# A nanobody interface on a bacterial metallo-beta-lactamase domain

The nanobody covered a patch of helix and loop on its target, a bacterial metallo-beta-lactamase domain-containing protein. The helix presented phenylalanines among threonines and glutamines, and the neighbouring C-terminal loop added further aromatic rings. All structures and binding effects described here were predicted computationally, not measured.

Target sequence: MWQLPFENYTGELVFLQEGDFIEVGEDRLAVLLTPGHSPGSLSFYAEKEGFVIGGDVLFNGSVGRTDLPGGSFTTLFQSIQTKLFVLPDDTKVYSGHGPVTTIGFEKMNNPYVKLF

Starting nanobody sequence: QVQLQESGGGLVQAGDSLRLSCTTSGSISGILAIGWFRQAPGEEREFGASILSNGSTLYADSVKGRFTISRDNAKNTVYLQMNSLKAEDTAVYYCAAKQVTYGGGIRVSDYWGQGTQVTVSS

The predicted pose of the binder on its target:
Amino acid sequence: MWQLPFENYTGELVFLQEGDFIEVGEDRLAVLLTPGHSPGSLSFYAEKEGFVIGGDVLFNGSVGRTDLPGGSFTTLFQSIQTKLFVLPDDTKVYSGHGPVTTIGFEKMNNPYVKLF
Amino acid sequence: QVQLQESGGGLVQAGDSLRLSCTTSGSISGILAIGWFRQAPGEEREFGASILSNGSTLYADSVKGRFTISRDNAKNTVYLQMNSLKAEDTAVYYCAAKQVTYGGGIRVSDYWGQGTQVTVSS
């Protein structure tokens, strides 16, 4: 399982994994392991505020590329289905690419990962 | 592309069990998920259950606890075990597959079987 290094405010290197939490200001973000773009890809879910930071996982109308070494579309599909599409439909999705979207919108409309 | 063949439908009594089979053939690489849907007369097709390539399962609330989806990879077959059947389970049951293919890019397509009739009499 890939883990991304994270440097806290003291300069220490901290590895994140599924089920960890990080604090950003007043927000508490749950760490979700969402591989597929890379083996170590993470998403960060703010339950109280109703958003997820998907990085290079899920976009409005698209998904992260999977053709680089360590990528796998099948793995990315599974990550999105099991980790993101289980979140409330009104959860906002922020990514590094394109406009903000929601889990509900992508479940119904995303040409790569909508279920049936 | 993948081809799907359902079997195991029939006429049963309320409270009985029945197992449906969905056998995949043809080009079976890239299957992301296999699911079972059902359609009663005059109604829209309804999700029942699905299984992802990694074994994760999903169930509609209406069948949870009564239906079990499982897979035998050696036989390229997905099963729907239906227990404690009720009259409202009467429907045509369809197997569906979601499959990824690669060419000039990623293409994700849905494929459907012909359906198998399940009739539950009281």

Residues were numbered sequentially along each chain, not by an antibody scheme. Each step introduced two mutations into the baseline, the best nanobody so far.

## The terminal loop and its margin

The first step was A97→L/K98→M, in CDR3. A97 had grazed target F116, while K98 had rested against target F77 and F116 and hydrogen-bonded to the K114 backbone. The pair greatly weakened the predicted interaction. No reliable pose emerged, so the cause remained open: methionine could not donate lysine's hydrogen bond, and leucine may have crowded the base of CDR3.

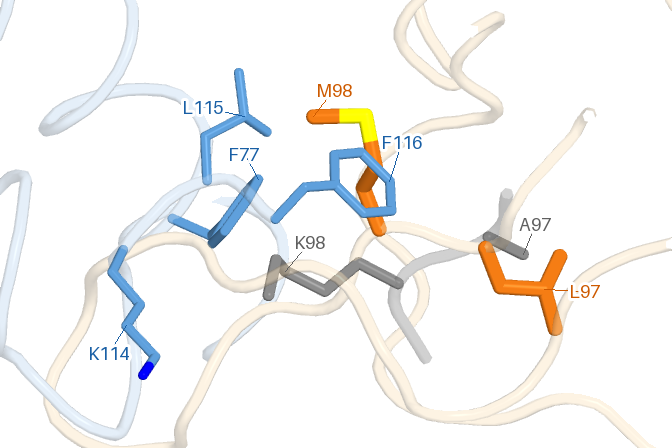
A97→L/K98→M laid onto the earlier pose near target F77, K114, L115 and F116, with old side chains gray, new ones orange and target residues blue. Throughout, dashed lines are the polar contacts of just the one model drawn; only those that persist from model to model count as bonds in the text.

I34→T/L58→R replaced two residues without stable target contacts. It was likely about neutral for predicted binding and was not kept. T34 still made no stable contact, and R58 only brushed target Q81 and L115, perhaps too lightly to matter. Binder D110 lost its packing against target F116.

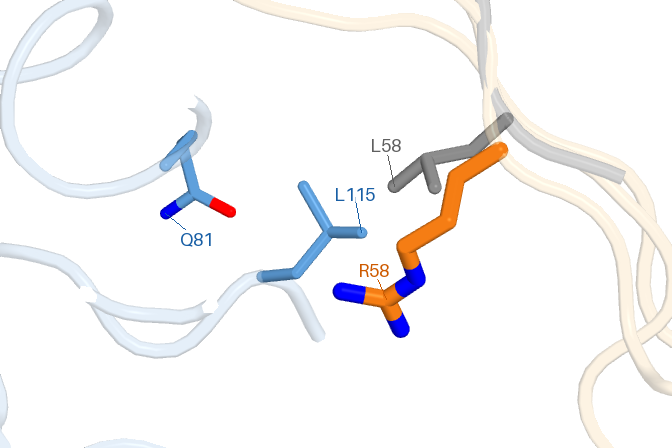
L58→R beside target Q81 and L115.

## The aromatic patch and adjoining helix

V100→H/V108→F enlarged two CDR3 valines, both touching target F73 and the latter also Y112. Following these mutations, the nanobody was expected to bind less tightly. The new rings kept those partners and binder F47 reached target L115, but binder A33 and I106 lost target F116 and Y112, respectively. The added bulk may have shifted the fit.

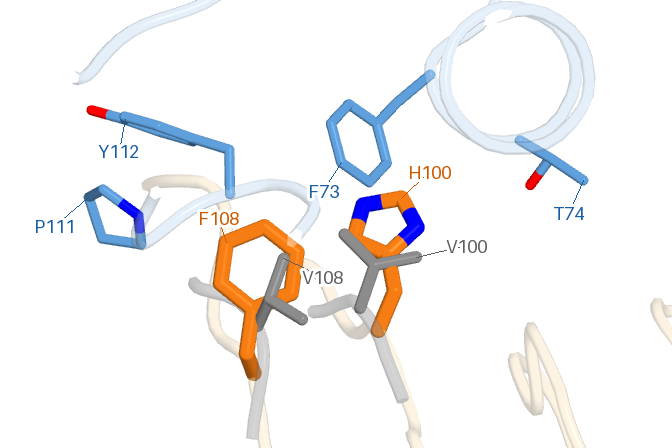
V100→H/V108→F with target F73, T74, P111 and Y112.

L52→V/V108→I altered a CDR2 leucine lying against target Q78 and Q81, and the valine against target F73 and Y112. For this nanobody, the pair hindered modelled binding. Both positions kept their partners, and binder V52 and A33 gained target F77, yet binder I106 again lost target Y112. A larger residue at 108 may have displaced its neighbour.

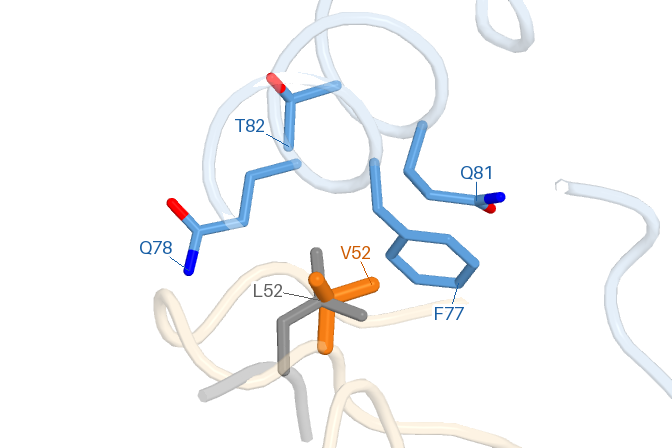
L52→V with target F77, Q78, Q81 and T82.

G35→D/I106→N put polar groups where glycine had skimmed target F116 and isoleucine had covered target F73 and Y112. The result was a much weaker predicted interaction. N106 retained only F73, and D35 grazed target L115. Binder A33 and A96 lost target F116, and binder K98 lost its hydrogen bond. Shedding water from polar groups beside these hydrophobic residues was plausibly costly.

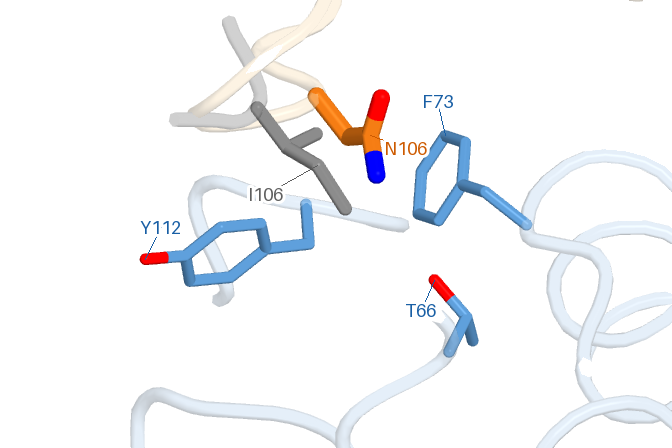
I106→N with target T66, F73 and Y112.

L32→S/I106→Y changed the CDR1 leucine spanning target F73, T74 and F77, along with the isoleucine on target F73 and Y112. Relative to the baseline, it was predicted to be highly detrimental. Y106 kept both partners, reached target V63, and hydrogen-bonded to target T66 and the G64 and T66 backbones. However, S32 held only F77, and binder V108 lost target F73, among other shifts. The new hydrogen bonds apparently could not repay the lost hydrophobic packing.

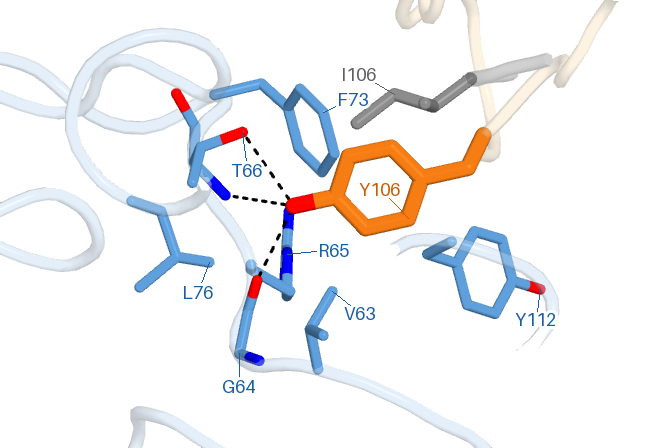
I106→Y with target V63, G64, T66, F73 and Y112.

## Around the target's C-terminus

S50→N/D110→E modified a serine with no lasting contact and an aspartate lying against target F116. Afterwards, the nanobody was expected to bind about as tightly as the baseline, which was retained. N50 only skimmed F116, as did E110, which also brushed target K114. Close packing at position 110 therefore seemed dispensable.

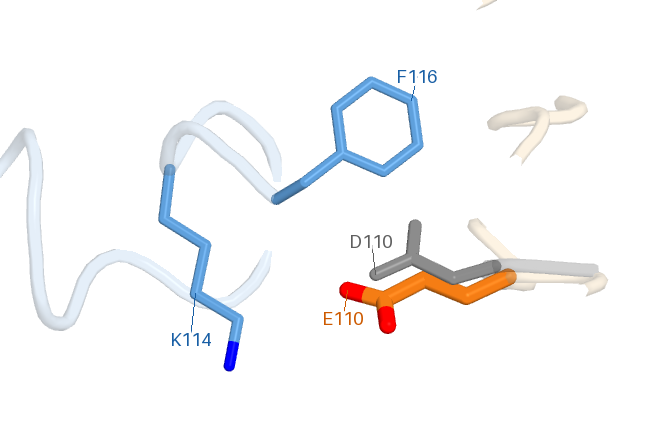
D110→E beside target K114 and F116.

L32→A/D110→A shortened the leucine on target F73, T74 and F77 and the aspartate on target F116. This severely hindered predicted binding. A32 retained only F77, A110 scarcely reached F116, and surrounding contacts rearranged. Since loosening position 110 had been tolerated, the missing leucine bulk was the likelier cause.

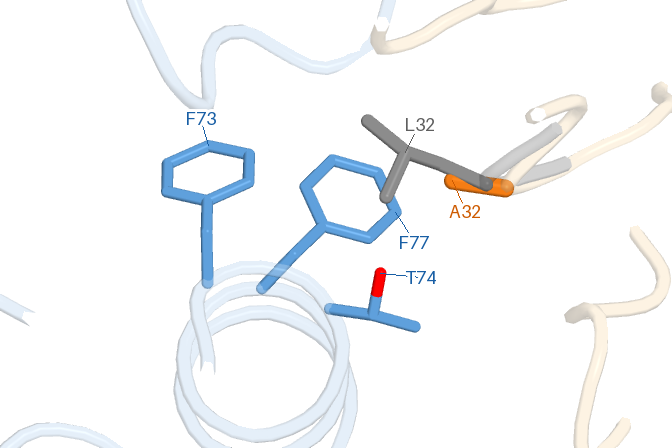
L32→A with target F73, T74 and F77.

## CDR1 and CDR2 along the helix

G35→V/S53→K, still on the starting sequence, replaced the glycine grazing target F116 and a serine hydrogen-bonded to target Q78. It strengthened the predicted interaction and became the baseline. V35 settled against target L115 and F116, while K53 met target T74. The serine's bond disappeared, as did binder A33's packing on F116, but the backbone of binder N54 now bonded to Q78. Either the new packing or that bond could have contributed.

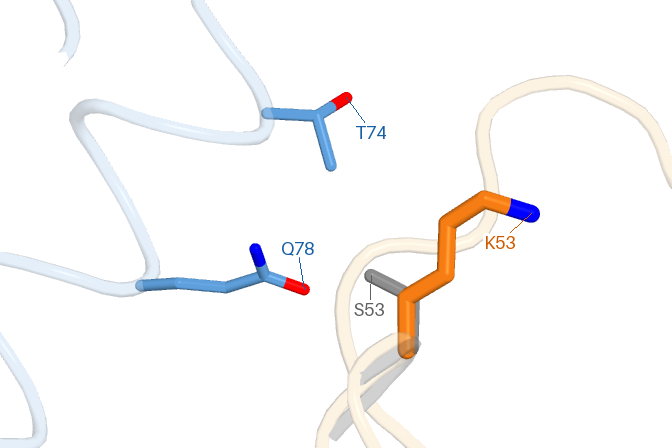
S53→K beside target T74 and Q78.

A33→K/L58→F enlarged an alanine lightly touching target F77 and L115 and a leucine without a steady partner. The pair was computed to be beneficial and was carried forward. K33 lay against target F77 and F116 and hydrogen-bonded to Q81 and the L115 backbone, while F58 met target T82. Binder V35 and K53 loosened from target L115 and T74, respectively. Lysine plausibly suited this site by laying its hydrocarbon stem along the rings and offering its amine to oxygen atoms beyond.

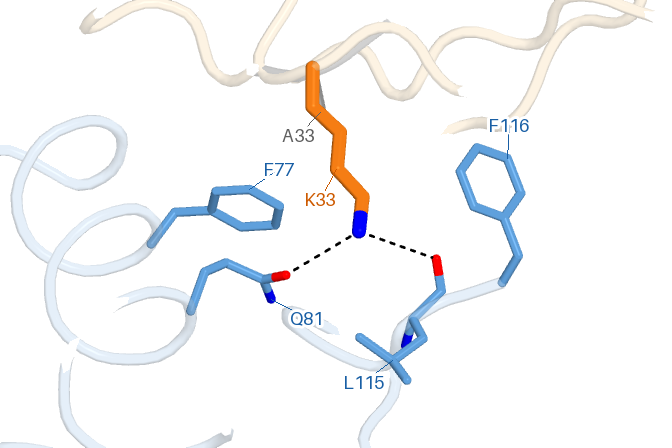
A33→K with target F77, Q81, L115 and F116.

V35→G/V100→L reverted the valine on target F116 and lengthened the one on target F73. Following this step, tighter binding was expected, and the variant became the baseline. G35 only grazed F116, and L100 kept F73. The contacts did not explain the gain, although leucine may have fitted the ring better. Valine at 35 was evidently unnecessary in this background.

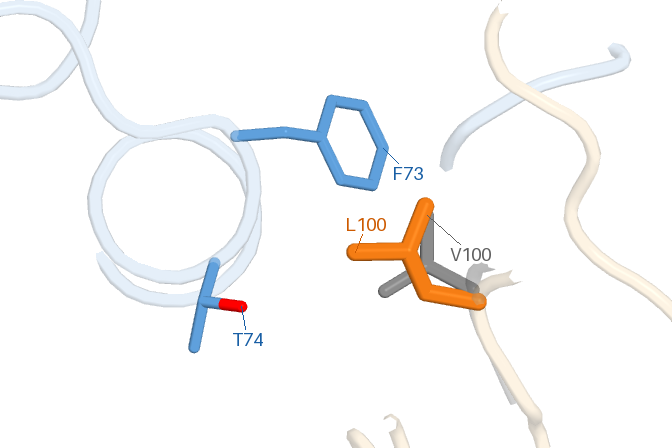
V100→L beside target F73 and T74.

K33→A/F58→R removed the lysine that touched target F77 and F116 and bonded to Q81, together with the ring now resting on target Q81 and T82. It greatly hindered modelled binding. A33 kept only F116, R58 merely brushed target Q81 and L115, and binder W112 lost F116. Losing lysine's bridge between helix and loop probably mattered, but its share was not isolated.

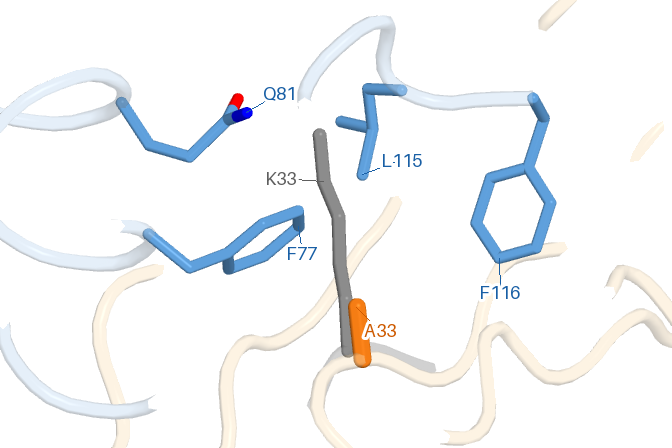
K33→A with target F77, Q81, L115 and F116.

## The helix face and its rim

L32→S/L52→V shortened the leucines contacting target T74 and F77, and target Q78 and Q81, respectively. The predicted interaction weakened sharply. The variant could not be placed with confidence, although the decline agreed with the earlier steps that shortened L32.

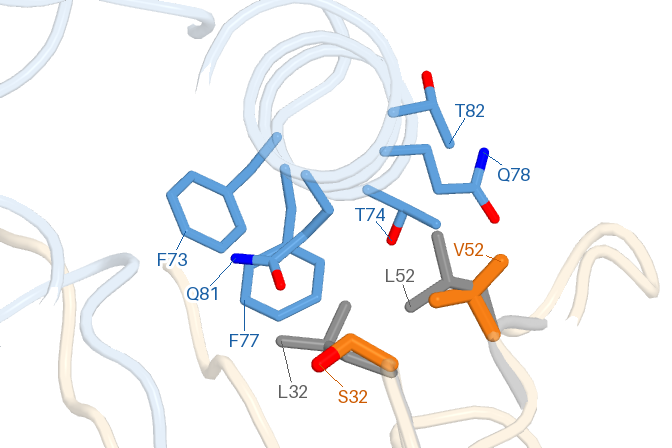
L32→S/L52→V laid onto the earlier pose near target T74, F77, Q78 and Q81.

L32→E/F58→V exchanged the leucine on target T74 and F77 and the phenylalanine on target Q81 and T82. Relative to the baseline, it was predicted to be very detrimental. Again no dependable pose was obtained. A carboxylate beside F77 was probably unfavourable, and valine may have been too short to replace the ring.

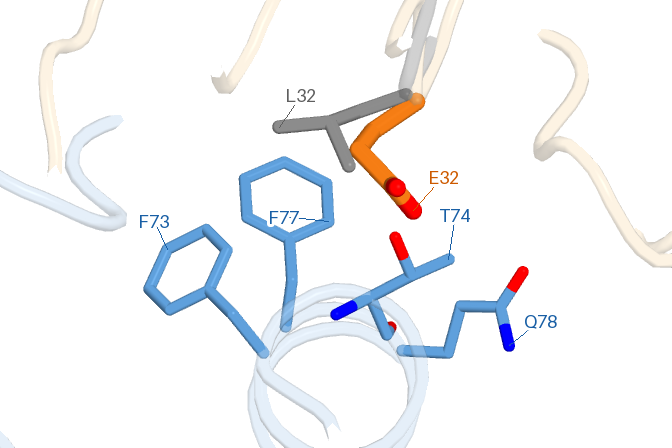
L32→E laid onto the earlier pose near target F73, T74, F77 and Q78.

K53→Y/S56→A changed two peripheral residues: K53 had by then only skimmed target T74 and Q78, and S56 target T82. With these mutations, the nanobody was expected to bind less tightly. Y53 rested against T74 and A56 still skimmed T82, so the contacts offered no clear explanation.

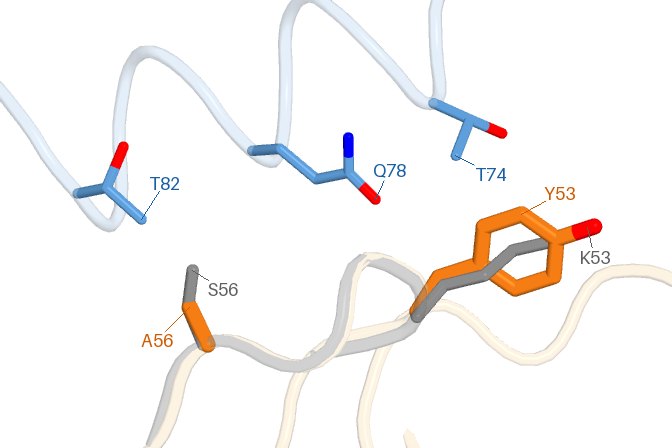
K53→Y/S56→A with target T74, Q78 and T82.

L52→I/I106→S altered the leucine on target Q78 and Q81 and the isoleucine on target F73 and Y112. The pair strongly hindered predicted binding. I52 kept only Q78, and S106 hardly reached either ring. Serine probably left the aromatic patch poorly covered, and isoleucine's different branching may have added to the loss.

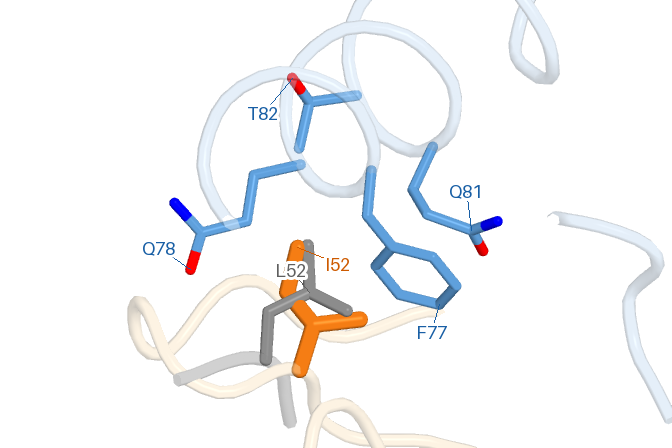
L52→I with target F77, Q78, Q81 and T82.

## The interface as a whole

The best design carried A33→K/S53→K/L58→F/V100→L. It was predicted to bind far better than the starting nanobody, with a confidently modelled interface.

Final nanobody sequence: QVQLQESGGGLVQAGDSLRLSCTTSGSISGILKIGWFRQAPGEEREFGASILKNGSTFYADSVKGRFTISRDNAKNTVYLQMNSLKAEDTAVYYCAAKQLTYGGGIRVSDYWGQGTQVTVSS

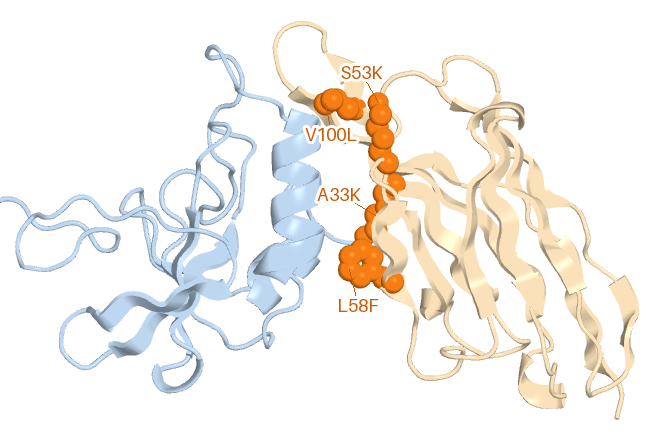
The final complex, with the target pale blue, the nanobody pale orange and side chains differing from the start as orange spheres.

The predictions favored aliphatic side chains over the target's aromatic residues: binder L32 on target F77 and neighbouring T74, L100 on target F73, and I106 and V108 on target F73 and Y112. Between helix and terminal loop, they favored long side chains ending in hydrogen-bond donors. Binder K33 and K98 both lay against target F77 and F116, bonding to target Q81 and the K114 backbone, respectively. Binder F37, A96 and W112 further enclosed F116. Along the polar part of the helix, binder L52 and F58 covered target Q78, Q81 and T82, supported by the backbone bond from binder N54.

The predictions disfavored small or charged residues at binder position 32, polar replacements at 106, beta-branched residues at 52, larger ones at 108, aspartate at 35, and removal of K33 or K98. Because mutations came in pairs, these individual preferences remained inferences. Overall, added hydrogen bonds accompanied better predicted binding only where the main hydrophobic contacts were preserved.